Fitting a minibinder to an Mrr domain

How do you hold a surface that is partly oily, partly charged and partly bare backbone? The target, a restriction endonuclease type IV Mrr domain-containing protein from Saprospiraceae, poses that problem. Its site combines a helix bearing methionine, leucine and basic side chains with the edge of a strand, and a partner must replace the water it pushes away from polar groups. Every structure and binding outcome here is computed rather than measured.

The target's sequence is: MMESVALPMSKDDDLIKKILDSFVSRGGYTEVKANIDGFETPSALSNKESEDRVVPDITALKRNGRWYIEVVRKDGEVERTVSKWKLLSMLGKARNGGLILMAPSGQYAFAERLTKKHDIHCKIVKM

The starting binder, 94 residues long, is: NELEEFFEELEKKGMSEEEVKDKLQKLLLKFIVKGGFSKKNFDDKDVEKKLKSLFDKIEKEAKKYFKPLHGIVKKVKKKGYEELKLLSKFTIED

Structure prediction before any mutation:
């Protein structure tokens, strides 16, 4: 329940919240971390050669697997998006989990095309 | 260990080539991450040496059971070195 003085959430924050309240809450996940106010922030990945940081949208455990759950965003730089998804896919797979891409309306085809082009192993879920 | 479990599973079950590839890729990613990524002083040359040794063992064992596995191992090996290179650029905060 939002308090009466709450500031508007960004579009990304709203999407992350919806995923947490539905897909994640009903999916049997534990140790949930999310890159929004009110949650513990997922561990970031720092690039050694630049000032770039990768912060996952959501991380969680299911059974013995570590899952990375990301909102599909068309408006970001494609090269950075591909690098982020590759990295999270590898880390998830290494820890008995994987990468899940949550595609808002109209963005499933974009995610499917991009992950196929770049050989990124993941699950794509329509929001 | 997980390599031994992989070969035991290969002997017992008629896994498809795609299943073999996926399981081998998963095993290798676990090896790379466990062997180097979690360490403060990640040494990608040391991990590369160990990865080469691991692939030598896999190729030797694969000859016993599954002749077409050579092509799969070669593809997984190439991808594994690319994955090591990408992972070596990053550290996990906390």
């Amino acid at each position: 329940m939002m308090e009466s003085v709450a500031l508007p959430m960004s579009k990304d924050d709203d999407l992350i919240k919806k995923i947490l309240d539905s897909f994640v809450s009903r999916g049997g996940y534990t140790e949930v971390k999310a890159n929004i106010d009110g949650f513990e922030t997922p561990s970031a990945l720092s690039n050694k050669e630049s000032e770039d940081r990768v912060v996952p949208d959501i991380t969680a455990l299911k059974r013995n697997g570590r899952w990375y759950i990301e909102v599909v965003r068309k408006d970001g730089e494609v090269e950075r998006t591909v690098s982020k998804w590759k990295l999270l896919s590898m880390l998830g797979k290494a820890r008995n989990g994987g990468l899940i891409l949550m595609a808002p309306s109209g963005q499933y085809a974009f995610a499917e095309r991009l992950t196929k082009k770049h050989d990124i192993h993941c699950k794509i879920v329509k929001m | 260990n997980e390599l031994e479990e992989f070969f035991e599973e290969l002997e017992k079950k008629g896994m498809s080539e795609e299943e073999v590839k996926d399981k081998l890729q998963k095993l290798l990613l676990k090896f790379i991450v466990k062997g180097g990524f979690s360490k403060k002083n990640f040494d990608d040359k040391d991990v590369e040496k160990k990865l080469k040794s691991l692939f030598d063992k896999i190729e030797k064992e694969a000859k016993k059971y599954f002749k077409p596995l050579h092509g799969i191992v070669k593809k997984v090996k190439k991808k594994g070195y690319e994955e090591l290179k990408l992972l070596s650029k990053f550290t996990i905060e906390d």

The binder lays its second and fourth helices against the target's helix around Met90, while a short strand pairs with the target's backbone from Ala44 to Lys48. Each candidate makes substitutions in the incumbent, the best design so far, and is compared with it.

After L86R, does the binder bind the target more or less avidly? Far less avidly, the prediction suggests. The binder's Leu86, in the fourth helix, rests against the target's Met90, whereas the arginine version cannot be placed reliably on the target at all. A likely reason is that it brings a charge to an oily patch, close to the target's similarly charged Lys86.

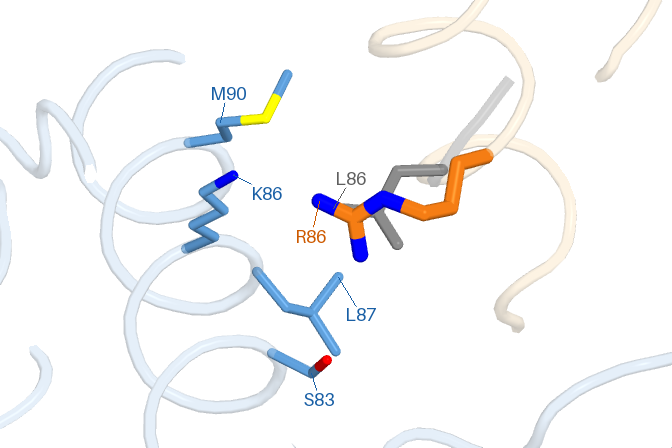
L86R beside the target's Ser83, Lys86, Leu87 and Met90, with the old side chain in gray, the new one in orange and target residues in blue. The close-ups each come from a single predicted structure, whose polar contacts are dashed; some don't hold up in repeat predictions, and the text doesn't count them.

Is there any binding benefit from S88W? None; it is a predicted liability. At the end of the binder's fourth helix, tryptophan keeps the backbone hydrogen bond that serine makes to the target's Lys48, but its ring adds no contact. Farther along, the binder's Thr91 stops leaning on Lys48 and its Glu93 fits less closely against the target's Arg53, so the bulk may unsettle the adjoining strand.

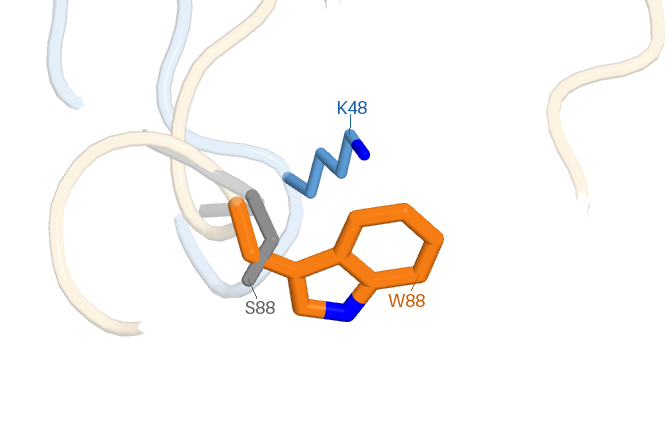
S88W beside the target's Lys48.

Does L29D+K30A+F37I+F90M reduce the binder's affinity for the target? Yes, predicted affinity falls sharply, and no dependable complex emerges. In the incumbent's second helix, Leu29 touches the target's Met90, Lys93 and Ala94, Lys30 hydrogen-bonds to its Asn96, and Phe37 meets its Leu91. The binder's strand residue Phe90 lies against the target's strand and Leu87. Burying aspartate in place of leucine is probably costly, but the blame cannot be divided.

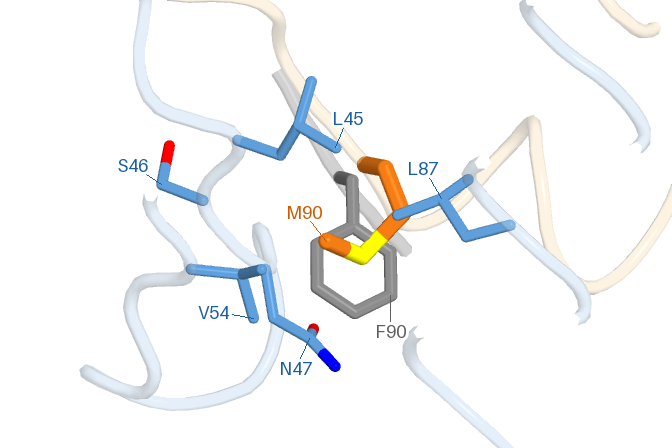
F90M near the target's Leu45, Ser46, Asn47, Val54 and Leu87.

Does E83L render the binder less effective at binding the target? Yes, far less effective in the prediction. The binder's Glu83, in the fourth helix, lies against the target's Met90, so leucine might look a natural partner, yet the modelled arrangement becomes unreliable. The old contact does not explain this. Perhaps the negative charge matters beside a basic helix.

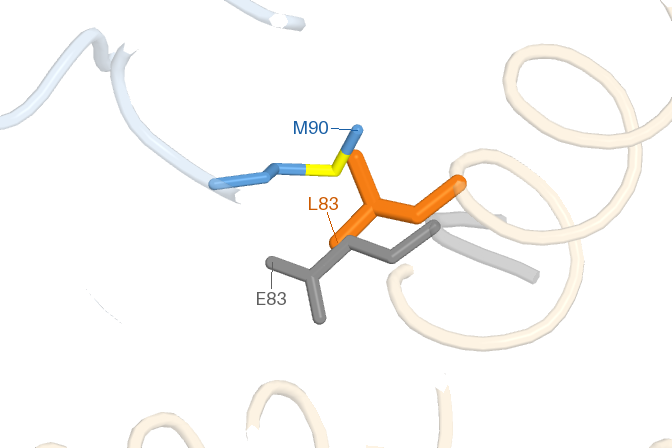
E83L beside the target's Met90.

With I92V, is binding more or less avid? Apparently neither; predicted binding looks unchanged. On the binder's strand, valine touches the target's Leu45 just as isoleucine does. Both are branched side chains that suit strands, and the extra carbon seems dispensable. With nothing gained, the starting design remains the incumbent.

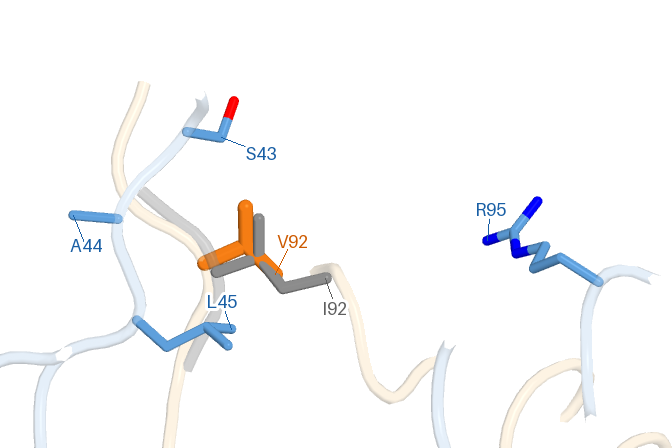
I92V near the target's Ser43, Ala44, Leu45 and Arg95.

Does L86F bring any binding benefit? Yes, a predicted benefit. Where the binder's leucine reaches only the target's Met90, phenylalanine also meets the target's Ser83, Lys86 and Leu87. Elsewhere, the binder's Val33 gains contact with the target's Leu91 and its Lys89 forms a salt bridge with the target's Glu49, although its Phe90 leaves the target's Ser46. A broad, uncharged ring appears to cover this helix face in a way that suits it better than leucine or arginine. L86F is carried forward.

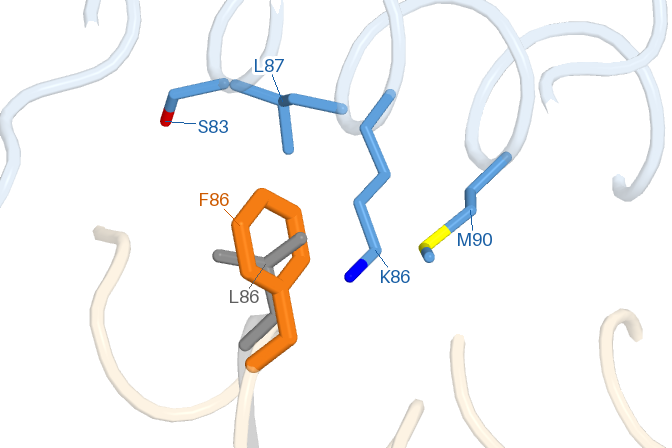
L86F against the target's Ser83, Lys86, Leu87 and Met90.

Does Y81F weaken the binder's affinity? No, computed affinity seems steady. Position 81 belongs to the binder's fourth helix, but neither ring makes lasting contact with the target, so the missing hydroxyl presumably costs the interface nothing. The incumbent keeps tyrosine.

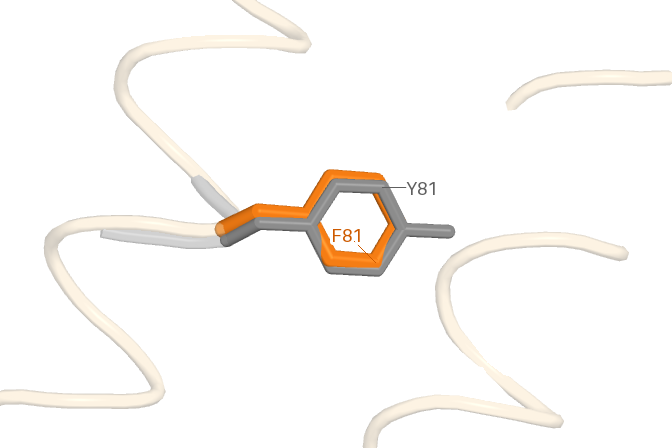
Y81F, with no target residue close enough to be drawn.

Does T91K make the binder less effective? No, it is predicted to bind about equally well. This residue of the binder's strand hydrogen-bonds to the target's Ser46, backbone to backbone, and lysine does so just as threonine does. A bond between main chains can leave considerable freedom in the side chain. The incumbent is unchanged.

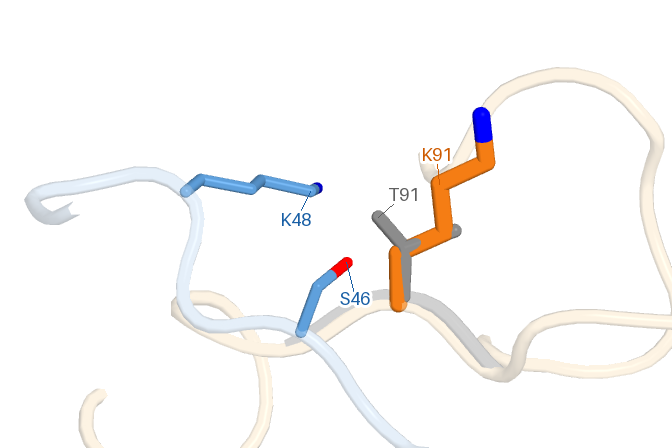
T91K beside the target's Ser46 and Lys48.

After S53K+Y81F+S88L+T91K, is the target bound more or less avidly? Less avidly, the model indicates. The binder's positions 53, in the third helix, and 81 stay clear of the target. Leu88 and Lys91 keep their backbone bonds, and Lys91 now touches the target's Lys48, but the binder loses the Val33 contact with the target's Leu91 and the Lys89 salt bridge. Y81F and T91K were each harmless alone, so suspicion falls on S53K, S88L or the combination. The earlier tryptophan result makes position 88 a plausible culprit.

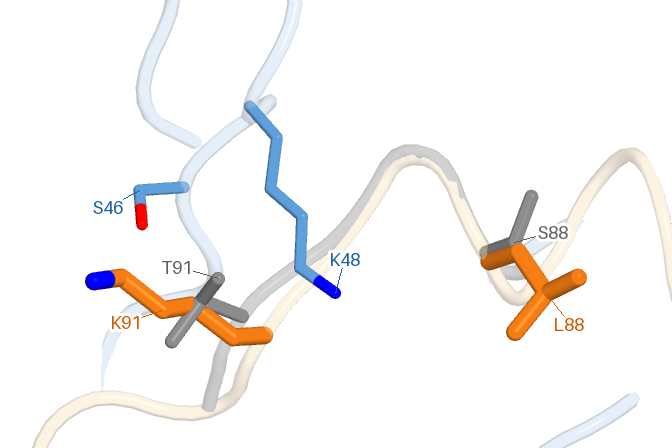
T91K and S88L near the target's Ser46 and Lys48.

Is anything gained in binding from K26Q? Yes, predicted binding improves. The binder's Lys26, in the second helix, lies against the target's Lys93 and Asn96. Glutamine stays against Lys93 and adds hydrogen bonds to its backbone and to Asn96, while the binder's Asp22 gains a salt bridge with Lys93. A neutral amide can both donate and accept hydrogen bonds, and it probably also relieves repulsion between the lysines. K26Q joins L86F in the incumbent.

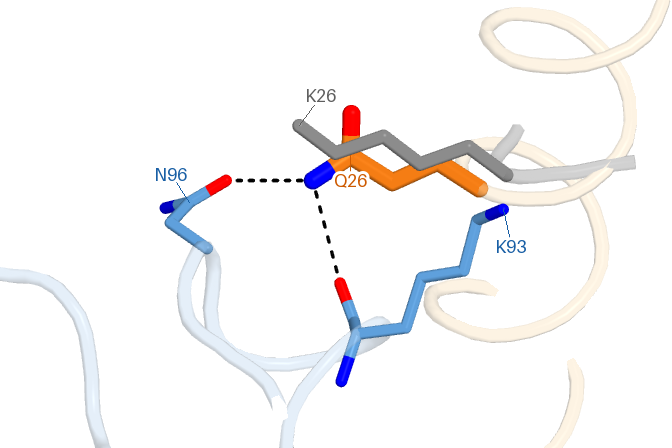
K26Q beside the target's Lys93 and Asn96.

Does Q26R+K34E+T91V+I92K lower affinity? No, modelled affinity holds about level. The binder's Arg26 trades glutamine's hydrogen bonds for one to the backbone of the target's Gly97. The binder's Gln25 now bonds to the target's Lys93, while its Asp22 salt bridge and its Lys30 bond to Asn96 disappear. Glu34, in the second helix, stays off the target, and Val91 keeps the strand pairing. Lys92 still touches the target's Leu45 but brings a like charge near its Arg95. Gains and losses may cancel, so a positive charge at 26 need not always be costly. The incumbent stays.

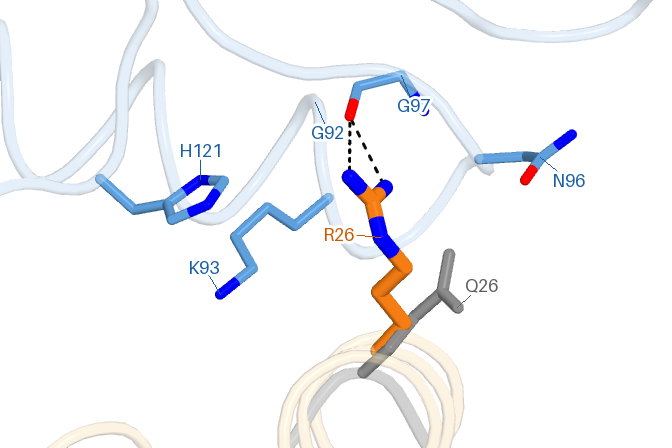
Q26R near the target's Gly92, Lys93, Asn96, Gly97 and His121.

Does E5K leave the binder less able to bind? No, it is expected to be about as effective. Position 5, in the binder's first helix, has no steady contact with the target in either form. The charge reversal is probably too remote to matter, and it is not kept.

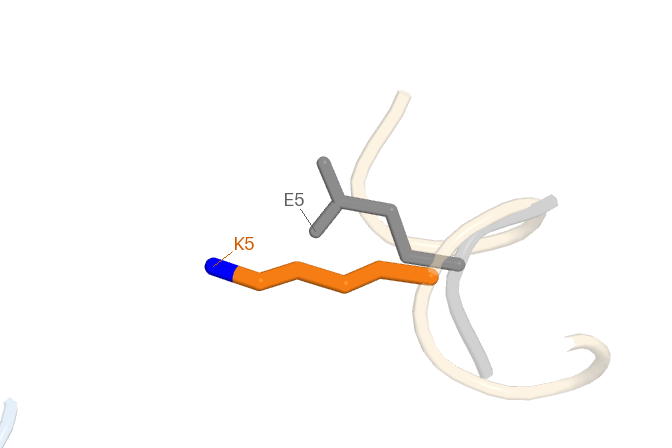
E5K, with no target residue near enough to be drawn.

With S88E+K89H+T91W+E93Q, does the binder hold on more or less avidly? Less avidly, by prediction. The binder's positions 88, 89 and 91 keep their backbone bonds, and Trp91 also rests on the target's Ser46 and Lys48. His89, however, replaces the salt bridge to the target's Glu49 with a hydrogen bond. Gln93, just past the binder's strand, only grazes the target, whereas glutamate bonds to its Ala44 and Ser46 and pairs with its Arg53. A new salt bridge from the binder's Asp94 to the target's Arg95 does not make up the difference. Losing the Glu93 anchor is a likely contributor, though it is not tested alone.

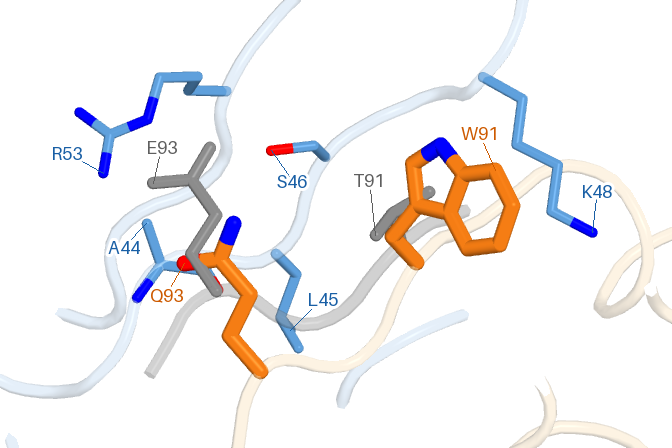
E93Q and T91W near the target's Ala44, Leu45, Ser46, Lys48 and Arg53.

Does binding benefit from Q26S+K30R+E83S+L87F? No, the set is a large predicted liability. The binder's short serines at 26 and 83 scarcely reach the target's Lys93 and Met90, respectively, and neither Ser26 nor Arg30 keeps the hydrogen bond to its Asn96. The binder's Phe87, in the fourth helix, extends leucine's contact with Met90 to the target's Leu87 and Leu91. Any value in that wider contact is hidden, probably by the losses around it.

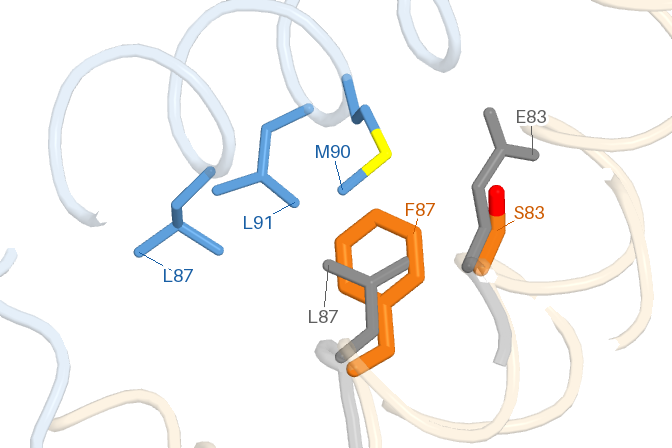
L87F and E83S near the target's Leu87, Met90 and Leu91.

Does D22S+L29E+F86N+T91N reduce affinity? Yes, computed affinity drops steeply, and the binder's placement becomes uncertain. The set removes the binder's Asp22 charge opposite the target's Lys93, alters a strand residue, and makes polar both Leu29 and Phe86, which cover the target's Met90. Stripping that nonpolar cover is the likeliest cause, in keeping with earlier polar replacements at 29 and 86, but no single substitution is isolated.

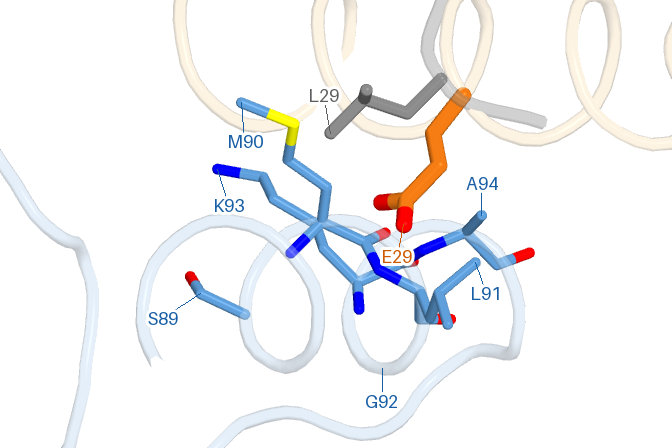
L29E, with the variant laid onto the earlier design's pose, near the target's Met90, Leu91, Lys93 and Ala94.

Does F42S render the binder less effective? Yes, it is predicted to bind less well. Phe42, in a binder loop, only brushes the target's Lys48, and serine makes no lasting contact. Elsewhere, the binder's Val33 loses the target's Leu91 and its Glu93 sits less snugly against Arg53. So faint a direct contact hardly explains the decline; the ring may instead brace the binder's own fold.

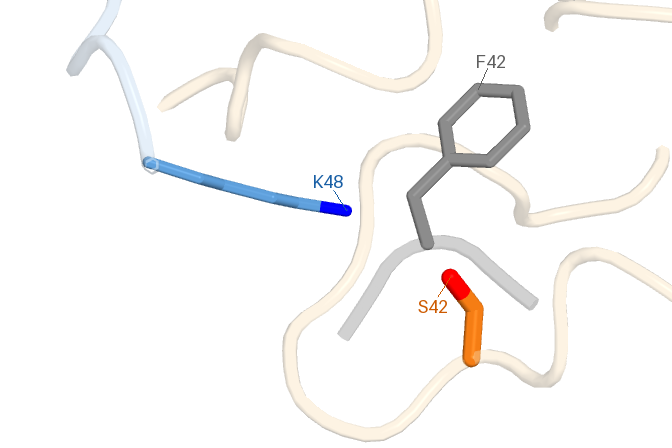
F42S near the target's Lys48.

After K21E+S38D+F90Y+T91K, is binding more or less avid? More avid, the prediction suggests. In the binder's second helix, Glu21 stays off the target, while Asp38 forms a salt bridge with the target's Arg95 that serine could not. On the binder's strand, Tyr90 keeps the target's Asn47 and Leu87 but gives up its Leu45, which the binder's Phe37 now touches, and Lys91 preserves the backbone pairing. The binder's Gln25 and Ile92 gain contacts with the target's Lys93 and Ser43, respectively, while its Glu93 loses the hydrogen bond to Ser46. The salt bridge is an appealing explanation, but the credit belongs to the set, which is carried forward whole.

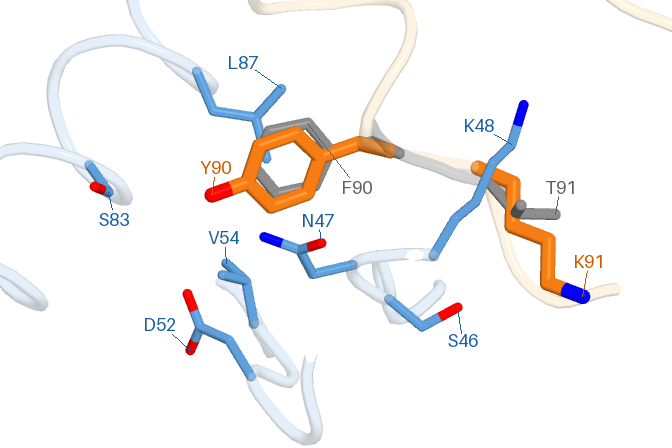
F90Y and T91K near the target's Ser46, Asn47, Lys48 and Leu87.

Is there any binding benefit from K34P? None; it carries a large predicted cost. The binder's Lys34 just skims the target's Ala94, proline has no steady contact, and the binder's Ile92 loses the target's Ser43. These small changes explain little, especially as glutamate was tolerated at 34 within an earlier set. Proline lacks the backbone hydrogen that a helix needs, so it probably distorts the second helix between the contacting residues Val33 and Phe37.

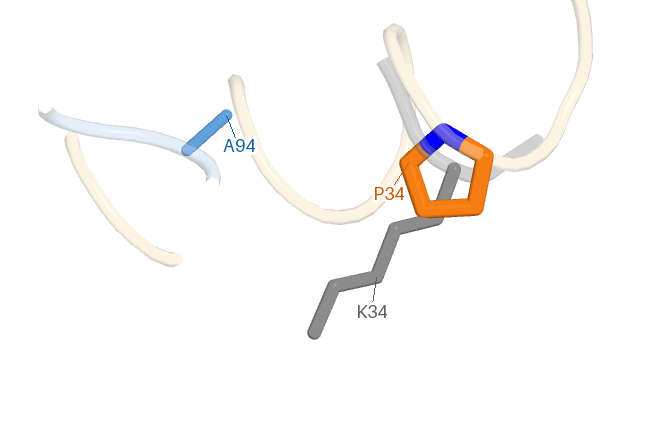
K34P near the target's Ala94.

The best design overall therefore carries K21E+K26Q+S38D+L86F+F90Y+T91K. It is predicted to bind far better than the start, with a confidently modelled interface.

Its sequence is: NELEEFFEELEKKGMSEEEVEDKLQQLLLKFIVKGGFDKKNFDDKDVEKKLKSLFDKIEKEAKKYFKPLHGIVKKVKKKGYEELKFLSKYKIED

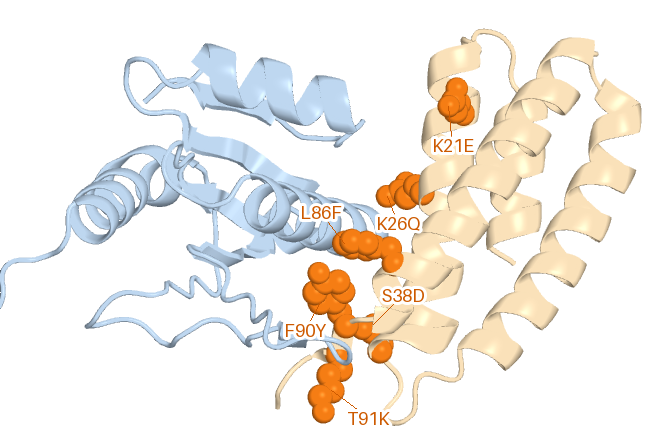
The whole final complex, with the target in pale blue, the binder in pale orange and the side chains that differ from the start as orange spheres.

What, then, does this target want? The predictions favor nonpolar cover for its Leu87, Met90, Leu91 and Ala94, supplied by the binder's Leu29, Val33, Phe37 and Leu87, with aromatic rings at 86 and 90. Around that patch, they favor a hydrogen-bonding amide at binder position 26, and the best design sets Asp22, Asp38 and Glu93 opposite the target's Lys93, Arg95 and Arg53, with Lys79 facing the target's Asp119. Phe86 and Gln26 have the clearest support, since each improves predicted binding alone.

The predictions also favor an intact backbone pairing with the target's Ala44, Ser46 and Lys48, with some side-chain freedom at binder positions 91 and 92. They argue for keeping the binder's Glu83, the small Ser88 and the ring of Phe42, and against charged or polar residues at 29 and 86 or proline within the second helix.